# Changing an antibody's side chains against D-aminoacyl-tRNA deacylase

This site on D-aminoacyl-tRNA deacylase from *Stutzerimonas stutzeri* poses a problem of mixed chemistry. Acidic and basic side chains lie among hydrophobic residues and exposed backbone, and a binder has to compensate for the water it displaces from each polar group.

Target sequence: MKGLIQRVRHARVEVAGEIVGAIDQGLLVLVGVEREDDQARADKLLHKLLNYRVFGDEQGKMNRSLKDIGGGLLLVSQFTLAADTRSGLRPSFSSAAPPAHGEALYDYLLARARDQHPEVACGRFGAEMQVHLVNDGPVTFLLES

Starting antibody Fv: VH: QVQLQESGPGLVKPSETLSLTCTVSGFPVNKNNWHWVRQAPGKGLEWLGVILASGRTKYNTPFTSRLTISVDTSKNQFSLKLSSVTAADTAVYYCARLSQTILDHWGQGTLVTVSS VL: EIVLTQSPDFQSVTPKEKVTITCRASQSDDLLVHWYQQKPDQSPKLLIKHTTTLESGIPSRFSGSGSGTDFTLTINSLEAEDAATYYCQQSEYQRPTFGQGTKLEIK

This is the structural model for those sequences.
């Protein structure tokens, strides 16, 4: 399971002009569910999302996790993140989960995040979304499980 | 469902420590970020600080030397201690939850008067 | 720290008039601003969240707008029960700040 994380000052998701999720300081995560993914891989990705050290300490060094700062976790489904882009000028989606499996694991990831972290927001699965963010850094990582 | 209730003494003498407790219902206290906000009589709202689910705290700059926020998970409560109080600390004290940028749950508030 | 400055500090208003309260942020960071109503001896009550979204149970005469540094709360036809103090709020870096408040009174 892939999570493209961006460290943000704030982020939000709009659907048809309405805000469906918003955070201040934290992580915007684009989640790509792959065909062979399961709940164990979702749990491993979540552990990384909450504990990966990308926030500054008092000396400005990246020694703090999302959990340490109590920051927002904004989870946005992004099936195109599961694309194979290594050859040609067209993406291959053979590694992406079918929509029903993708939604089930996204919902599982979201539920597990809400159980373990105080500030969780989400997009709308399958919707056309406008994602607004200010990347703070910039700082971006592709996390994989 | 999440409900917040402040409790503590309504009168504190100058130079002593103001101590308040917020009882949380409907959610585990160690799984959220909890804020304290106060309002002096006839004045605006002033944020004091937050205790994070991790146990870390952030305090508003004027209060960093006097303010302690802590959690008691066995009672599902979080607490405020403000040391060396003066009449300027007379206020209504609120506990609150911040979610999705909004202070979406507030306690009813408790008045604390600092008087000799 | 982002400072929020409200205008006016005080307004005496006639029922059924349109009322506009402004909130200006000290810097433009693509902020969301929220609006609260507070009546005497009560905790603040959320009216508008995320700049424009009316909170459930709030009368439709209330609306919010704005972007950048300038935000507005509008009461389109003031009712007597709307006499209260109004606050704007933002929470960048999980550090809430409030405007100084705007008190509305009925003439």
């Amino acid at each position: 399971m892939k999570g493209l994380i961006q460290r943000v000052r704030h982020a939000r998701v709009e659907v048809a002009g309405e805000i469906v999720g918003a955070i201040d300081q934290g992580l915007l995560v684009l989640v790509g569910v792959e065909r062979e993914d399961d709940q164990a891989r979702a749990d491993k990705l979540l552990h990384k999302l909450l504990n990966y050290r990308v926030f500054g300490d008092e000396q400005g060094k990246m020694n703090r996790s999302l959990k340490d700062i109590g920051g927002g976790l904004l989870l946005v489904s992004q099936f195109t993140l599961a694309a194979d882009t290594r050859s040609g000028l067209r993406p291959s989606f053979s590694s992406a989960a079918p929509p029903a499996h993708g939604e089930a694991l996204y919902d599982y990831l979201l539920a597990r995040a809400r159980d373990q972290h105080p500030e969780v927001a989400c997009g709308r699965f399958g919707a056309e979304m406008q994602v607004h963010l200010v990347n703070d850094g910039p700082v971006t990582f592709l996390l994989e499980s | 469902q999440v409900q917040l209730q402040e409790s503590g003494p309504g009168l504190v003498k100058p130079s002593e420590t103001l101590s308040l407790t917020c009882t949380v219902s409907g959610f585990p206290v160690n799984k959220n970020n909890w804020h304290w906000v106060r309002q002096a009589p006839g004045k605006g709202l002033e944020w004091l600080g937050v205790i994070l689910a991790s146990g870390r705290t952030k305090y508003n700059t004027p209060f960093t030397s006097r303010l302690t926020i802590s959690v008691d998970t066995s009672k599902n409560q979080f607490s405020l201690k403000l040391s060396s109080v003066t009449a300027a600390d007379t206020a209504v004290y609120y506990c609150a939850r911040l979610s999705q940028t909004i202070l979406d749950h507030w306690g009813q508030g408790t008045l604390v008067t600092v008087s000799s | 720290e982002i400072v929020l400055t409200q205008s006016p500090d005080f307004q005496s208003v006639t029922p059924k008039e349109k009322v506009t309260i402004t909130c200006r942020a000290s810097q433009s960071d693509d902020l969301l601003v929220h609006w609260y109503q507070q009546k005497p001896d009560q905790s603040p009550k959320l009216l508008i969240k995320h700049t424009t979204t009316l909170e459930s149970g709030i009368p439709s005469r209330f609306s919010g707008s704005g972007s950048g540094t300038d935000f507005t709360l509008t009461i389109n036809s003031l009712e007597a029960e709307d006499a209260a103090t109004y606050y704007c709020q933002q929470s960048e870096y999980q550090r809430p700040t409030f405007g100084q408040g705007t008190k509305l009174e009925i003439k």

All structures and statements about binding here come from calculation, and none from experiment. Residues are numbered sequentially along each chain. Antibody residues are marked heavy or light, and those they contact belong to the target. Each variant is compared with the working design, the best so far.

## Glutamate in place of heavy Thr101

Heavy Thr101, in CDR-H3, rests against target Ala22, Ile23 and Asp24. With glutamate here, the predicted effect is strongly negative, and threonine stays. The complex cannot be modelled reliably, so the new contacts are unknown, though repulsion from Asp24 is a plausible cause.

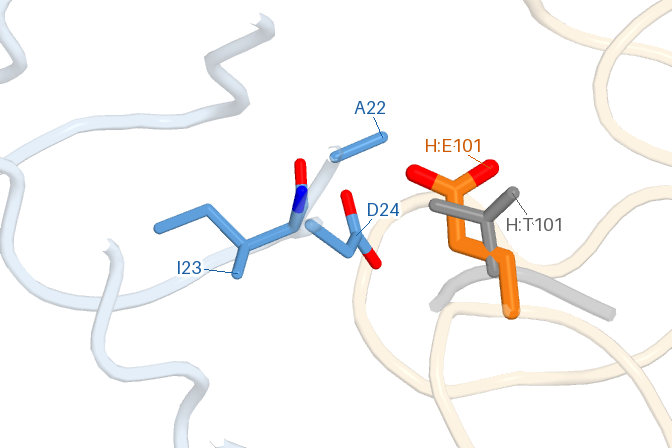
Glutamate (orange) in place of heavy Thr101 (gray), with target Ala22, Ile23 and Asp24 (blue). Each close-up shows one of several predicted models, with close polar atoms joined by dashes; a bond that most other predictions lack is treated as absent in the text.

## Lysine in place of heavy Asn32

In CDR-H1, heavy Asn32 lies against target Pro118. The lysine variant is predicted to bind more tightly and becomes the working design. Lysine keeps the contact and adds a hydrogen bond to the proline's backbone, probably thanks to its longer reach. New hydrogen bonds from light Asp30 and Gln94 may also contribute.

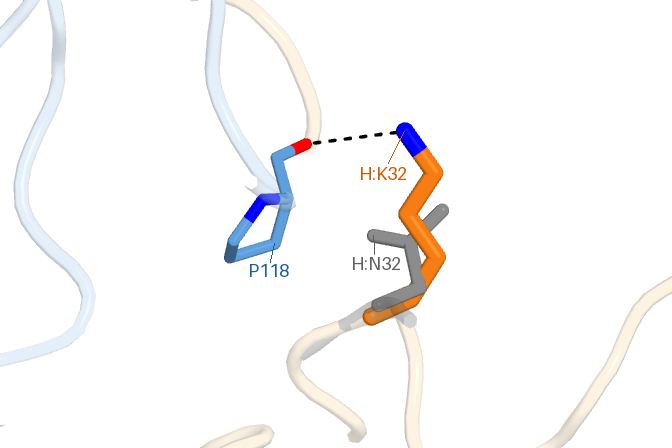
Lysine in place of heavy Asn32, with target Pro118.

## Isoleucine in place of heavy Thr101

Heavy Thr101 now touches target Ile23 and Asp24. Computed binding goes up slightly with isoleucine, which is carried forward. Both contacts persist, and its backbone hydrogen-bonds to target Glu119. A larger nonpolar group may suit Ile23, although contacts also shift elsewhere, including a regained salt bridge from heavy Lys31 to target Asp115.

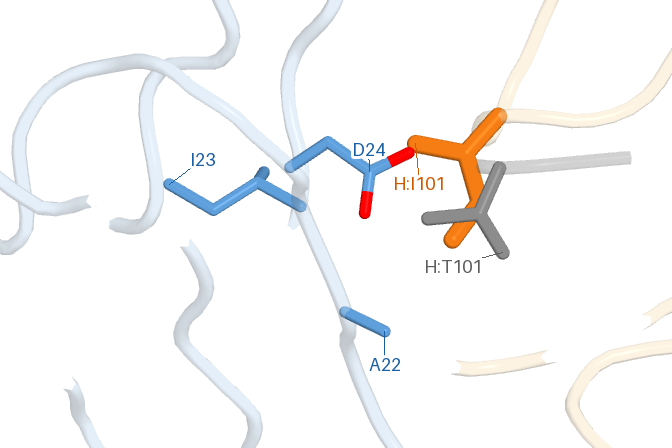
Isoleucine in place of heavy Thr101, with target Ala22, Ile23 and Asp24.

## Isoleucine in place of light His50

Light His50, in CDR-L2, only grazes target Ile19 and Ala22. Isoleucine is predicted to be harmless but no help, so histidine stays. The new side chain sits more snugly against both, a gain perhaps cancelled by contacts lost in CDR-H3 and CDR-L1.

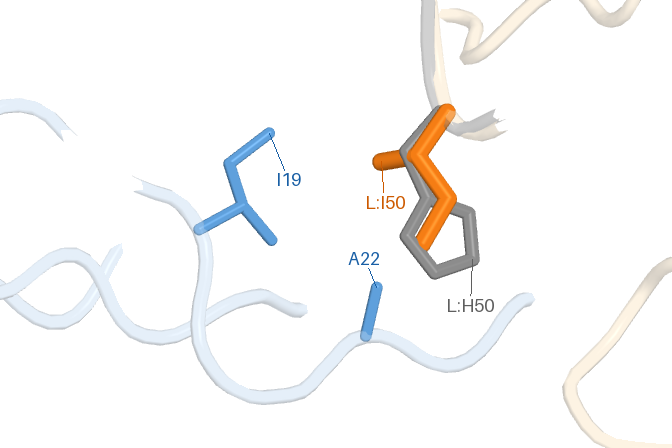
Isoleucine in place of light His50, with target Ile19 and Ala22.

## Asparagine in place of light Ser91

In CDR-L3, light Ser91 hydrogen-bonds to target Asp24. Asparagine is slightly favored by the calculation and joins the working design. It makes only glancing contact with Asp24, and heavy Ser99 loses a backbone hydrogen bond, so the contacts do not explain the gain.

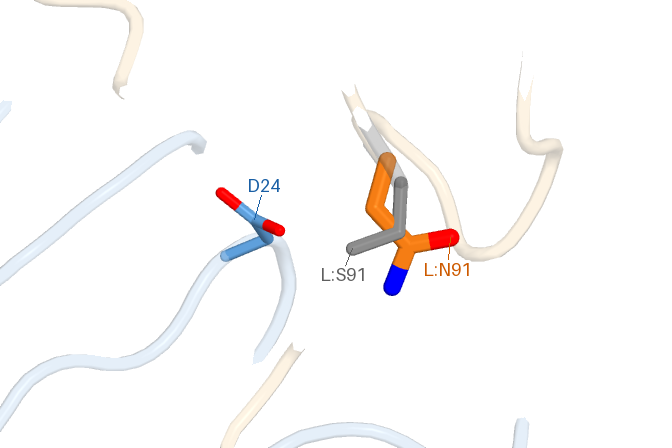
Asparagine in place of light Ser91, with target Asp24.

## Glutamine in place of heavy Leu98

Heavy Leu98, in CDR-H3, leans on target Glu119. Glutamine leaves computed binding about level and is not kept. It maintains the contact, which suggests that this position need not be strictly hydrophobic.

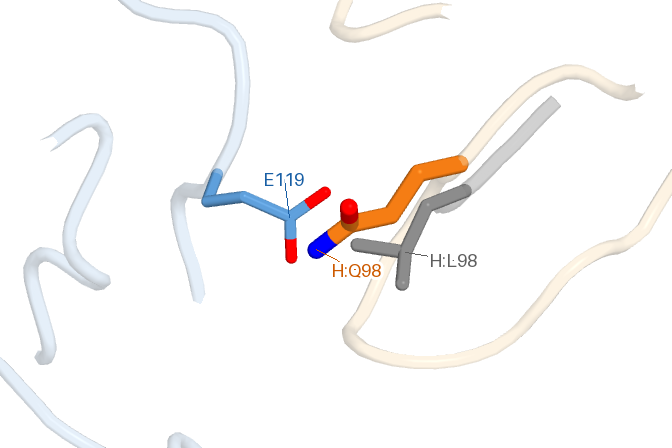
Glutamine in place of heavy Leu98, with target Glu119.

## Aspartate in place of light Tyr93

Light Tyr93, in CDR-L3, hydrogen-bonds to target Arg9 and lies against Gln25. The aspartate variant is predicted to bind far more weakly and is dropped. Aspartate loses the Arg9 bond and scarcely reaches Gln25, while light Asp30 loses its salt bridge to target Arg12. Either the missing ring or the added charge, near target Asp136, could be responsible.

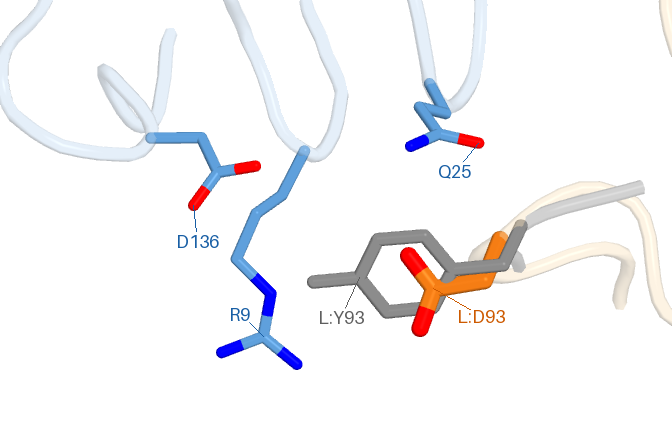
Aspartate in place of light Tyr93, with target Arg9, Gln25 and Asp136.

## Asparagine in place of heavy Leu98

Heavy Leu98 still rests on target Glu119. Asparagine is strongly disfavored by the calculation, and leucine stays. The Glu119 contact nearly vanishes, and heavy Arg56 trades its salt bridge with target Asp68 for a bond to the backbone. Since the longer glutamine is tolerated, short reach is a likelier cause than polarity.

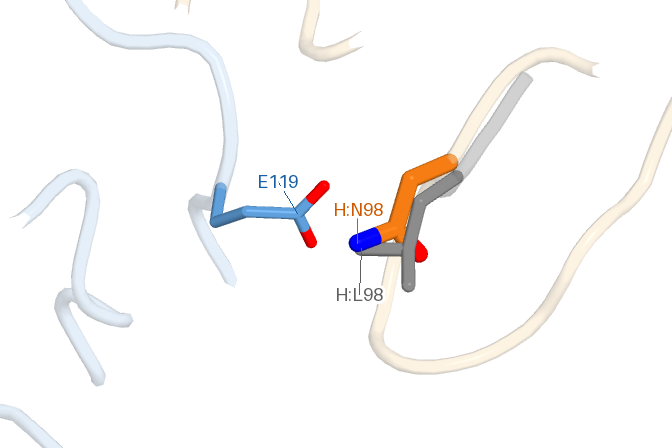
Asparagine in place of heavy Leu98, with target Glu119.

## Asparagine in place of heavy Arg56

In CDR-H2, heavy Arg56 forms a salt bridge with target Asp68 and also sits near target Arg64. The predicted effect of asparagine is slightly positive, and the change is kept. It hydrogen-bonds to the Asp68 backbone. That bond and relief from repulsion by Arg64 seem to outweigh the lost salt bridge.

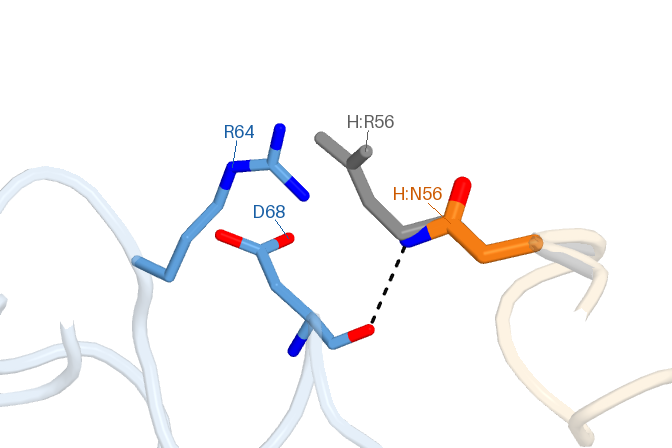
Asparagine in place of heavy Arg56, with target Arg64 and Asp68.

## Isoleucine in place of light Gln94

Light Gln94, in CDR-L3, touches target Gly70. With isoleucine, computed binding goes down, so glutamine remains. Isoleucine covers both Ile69 and Gly70, but the heavy Lys31 salt bridge and the light Tyr93 hydrogen bond disappear. A nonpolar group may be a poor partner for this loop's exposed backbone.

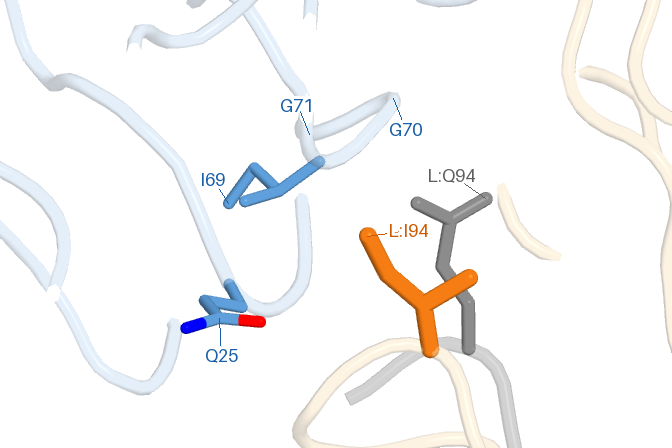
Isoleucine in place of light Gln94, with target Gln25, Ile69, Gly70 and Gly71.

## Glutamate in place of heavy Ser54

Heavy Ser54, in CDR-H2, sits against target Lys67. The predicted effect of glutamate is neutral, and it is not adopted. It touches Lys67 and Asp68 without forming a salt bridge, so attraction and repulsion may balance. Heavy Lys31 and light Glu92 also lose their salt bridges.

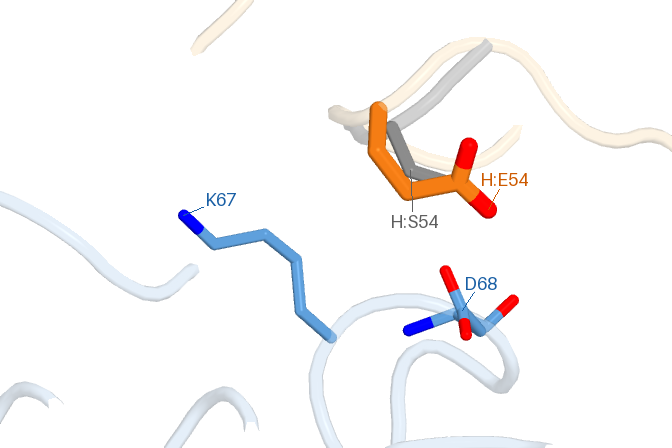
Glutamate in place of heavy Ser54, with target Lys67 and Asp68.

## Asparagine in place of light Gln94

This change shortens light Gln94, which contacts target Gly70. Computed binding hardly moves, and the working design stands. Asparagine hydrogen-bonds to the backbone of Ile69 and Gly70, perhaps only repaying the cost of displacing water.

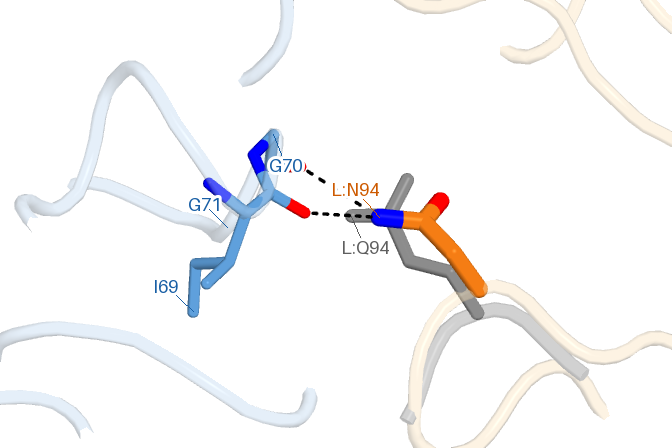
Asparagine in place of light Gln94, with target Ile69, Gly70 and Gly71.

## Lysine in place of heavy Ser99

In CDR-H3, heavy Ser99 just brushes target Glu119. Lysine is predicted to be harmful and is set aside. Despite its opposite charge, it engages Glu119 no better. The cost may lie elsewhere, as heavy Leu98 leaves Glu119 and heavy Lys31 loses its bonds to target Asp115.

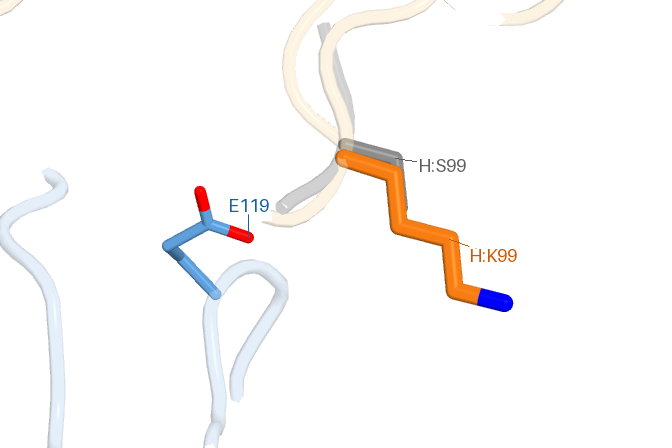
Lysine in place of heavy Ser99, with target Glu119.

## Serine in place of heavy Leu52

Heavy Leu52, in CDR-H2, covers target Ile69 and Gly70. The serine variant is predicted to bind more weakly, so leucine is retained. Serine only skims Asp68 and Gly70, and new contacts from neighbouring residues apparently cannot replace the lost hydrophobic packing.

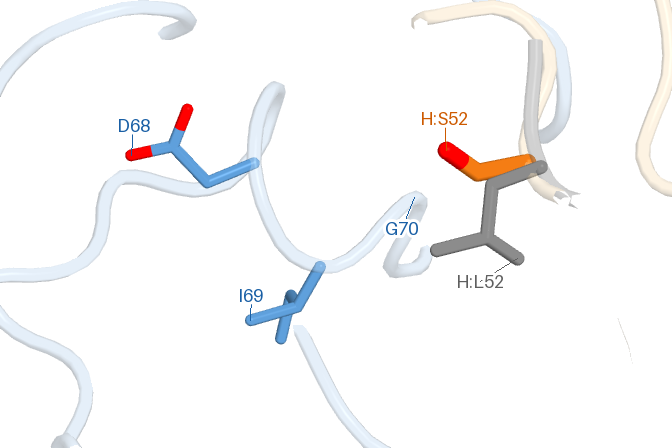
Serine in place of heavy Leu52, with target Asp68, Ile69 and Gly70.

## Asparagine in place of light Tyr93

Light Tyr93 still bonds to target Arg9 and touches Gln25. The calculation has no clear preference between asparagine and tyrosine, which stays. Like aspartate, asparagine gives up the Arg9 bond and most of the Gln25 contact, though here light Gln94 gains a hydrogen bond to Gln25. The comparison points to negative charge as aspartate's likely fault.

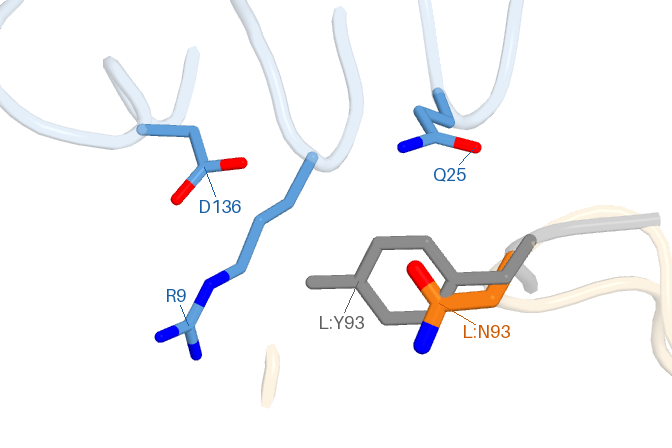
Asparagine in place of light Tyr93, with target Arg9, Gln25 and Asp136.

## Threonine in place of heavy Ile101

Heavy Ile101 contacts target Ile23 and Asp24, and its backbone bonds to Glu119. Restoring threonine has a negative predicted effect, so isoleucine stays. Threonine touches Ala22, Ile23 and Asp24 but lacks the Glu119 bond, and heavy Leu98 and Gln100 also lose contacts. Isoleucine may seat the whole loop better.

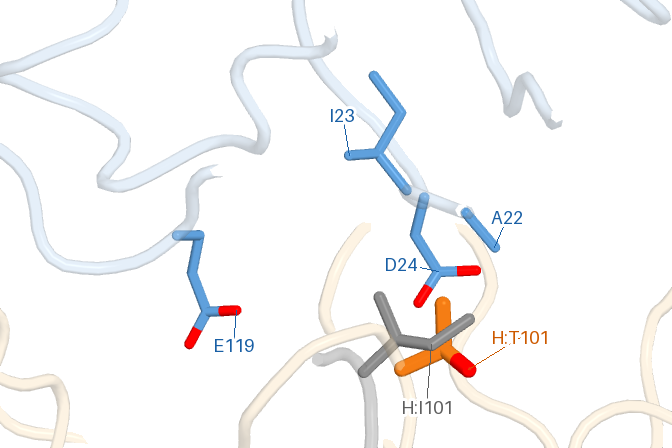
Threonine in place of heavy Ile101, with target Ala22, Ile23, Asp24 and Glu119.

## Glutamate in place of heavy Lys31

In CDR-H1, heavy Lys31 forms a salt bridge with target Asp115 and hydrogen-bonds to its backbone. Glutamate is disfavored by the calculation and is not kept. It loses both interactions and merely grazes target Pro118, probably because Asp115 repels it.

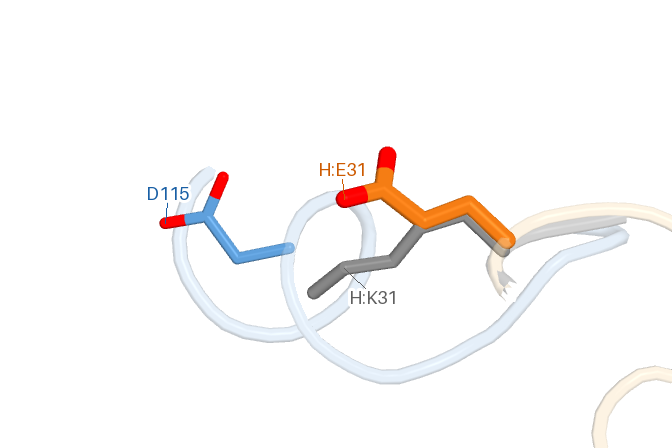
Glutamate in place of heavy Lys31, with target Asp115.

## The resulting design

The best design carries heavy Lys32, Asn56 and Ile101 together with light Asn91. It is predicted to bind far more tightly than the starting antibody, and its interface is modelled with confidence.

Final sequence: VH: QVQLQESGPGLVKPSETLSLTCTVSGFPVNKKNWHWVRQAPGKGLEWLGVILASGNTKYNTPFTSRLTISVDTSKNQFSLKLSSVTAADTAVYYCARLSQIILDHWGQGTLVTVSS VL: EIVLTQSPDFQSVTPKEKVTITCRASQSDDLLVHWYQQKPDQSPKLLIKHTTTLESGIPSRFSGSGSGTDFTLTINSLEAEDAATYYCQQNEYQRPTFGQGTKLEIK

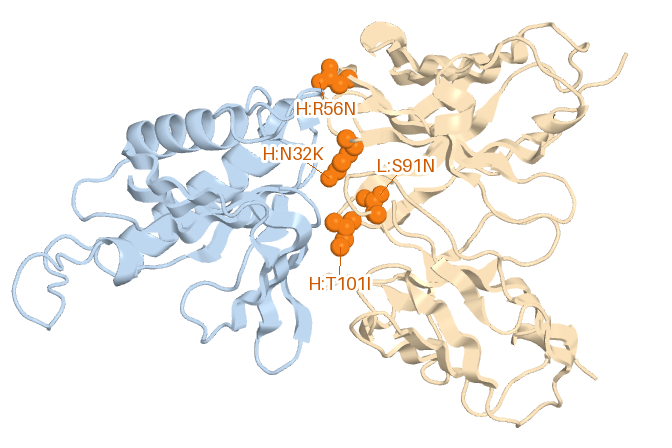
The whole final complex, with the target pale blue, the antibody pale orange and the changed side chains as orange spheres.

## What this target wants from a binder

Along target Asp115 to Val120, the predictions favor lysines at heavy 31 and 32, which reach the backbone and, at 31, pair with Asp115. In CDR-H3 they favor isoleucine at heavy 101, against target Ile23 and Asp24, and a side chain at heavy 98 long enough to meet Glu119. Heavy Gln100 adds backbone hydrogen bonds, though no variant tests it.

At target Asp68 to Gly70, they favor hydrophobic bulk at heavy 52, a neutral hydrogen-bonding group at heavy 56 and an amide at light 94. Target Arg9 and Arg12 pair with the acidic cluster of light Asp29, Asp30 and Glu92, also untested. The small preference for asparagine at light 91 remains unexplained.

The calculation argues against acids at heavy 31, heavy 101 and light 93, short polar residues at heavy 52 and 98, lysine at heavy 99 and isoleucine at light 94. Added contacts alone do not ensure a predicted gain, so each change is best judged by its effect on the whole interface.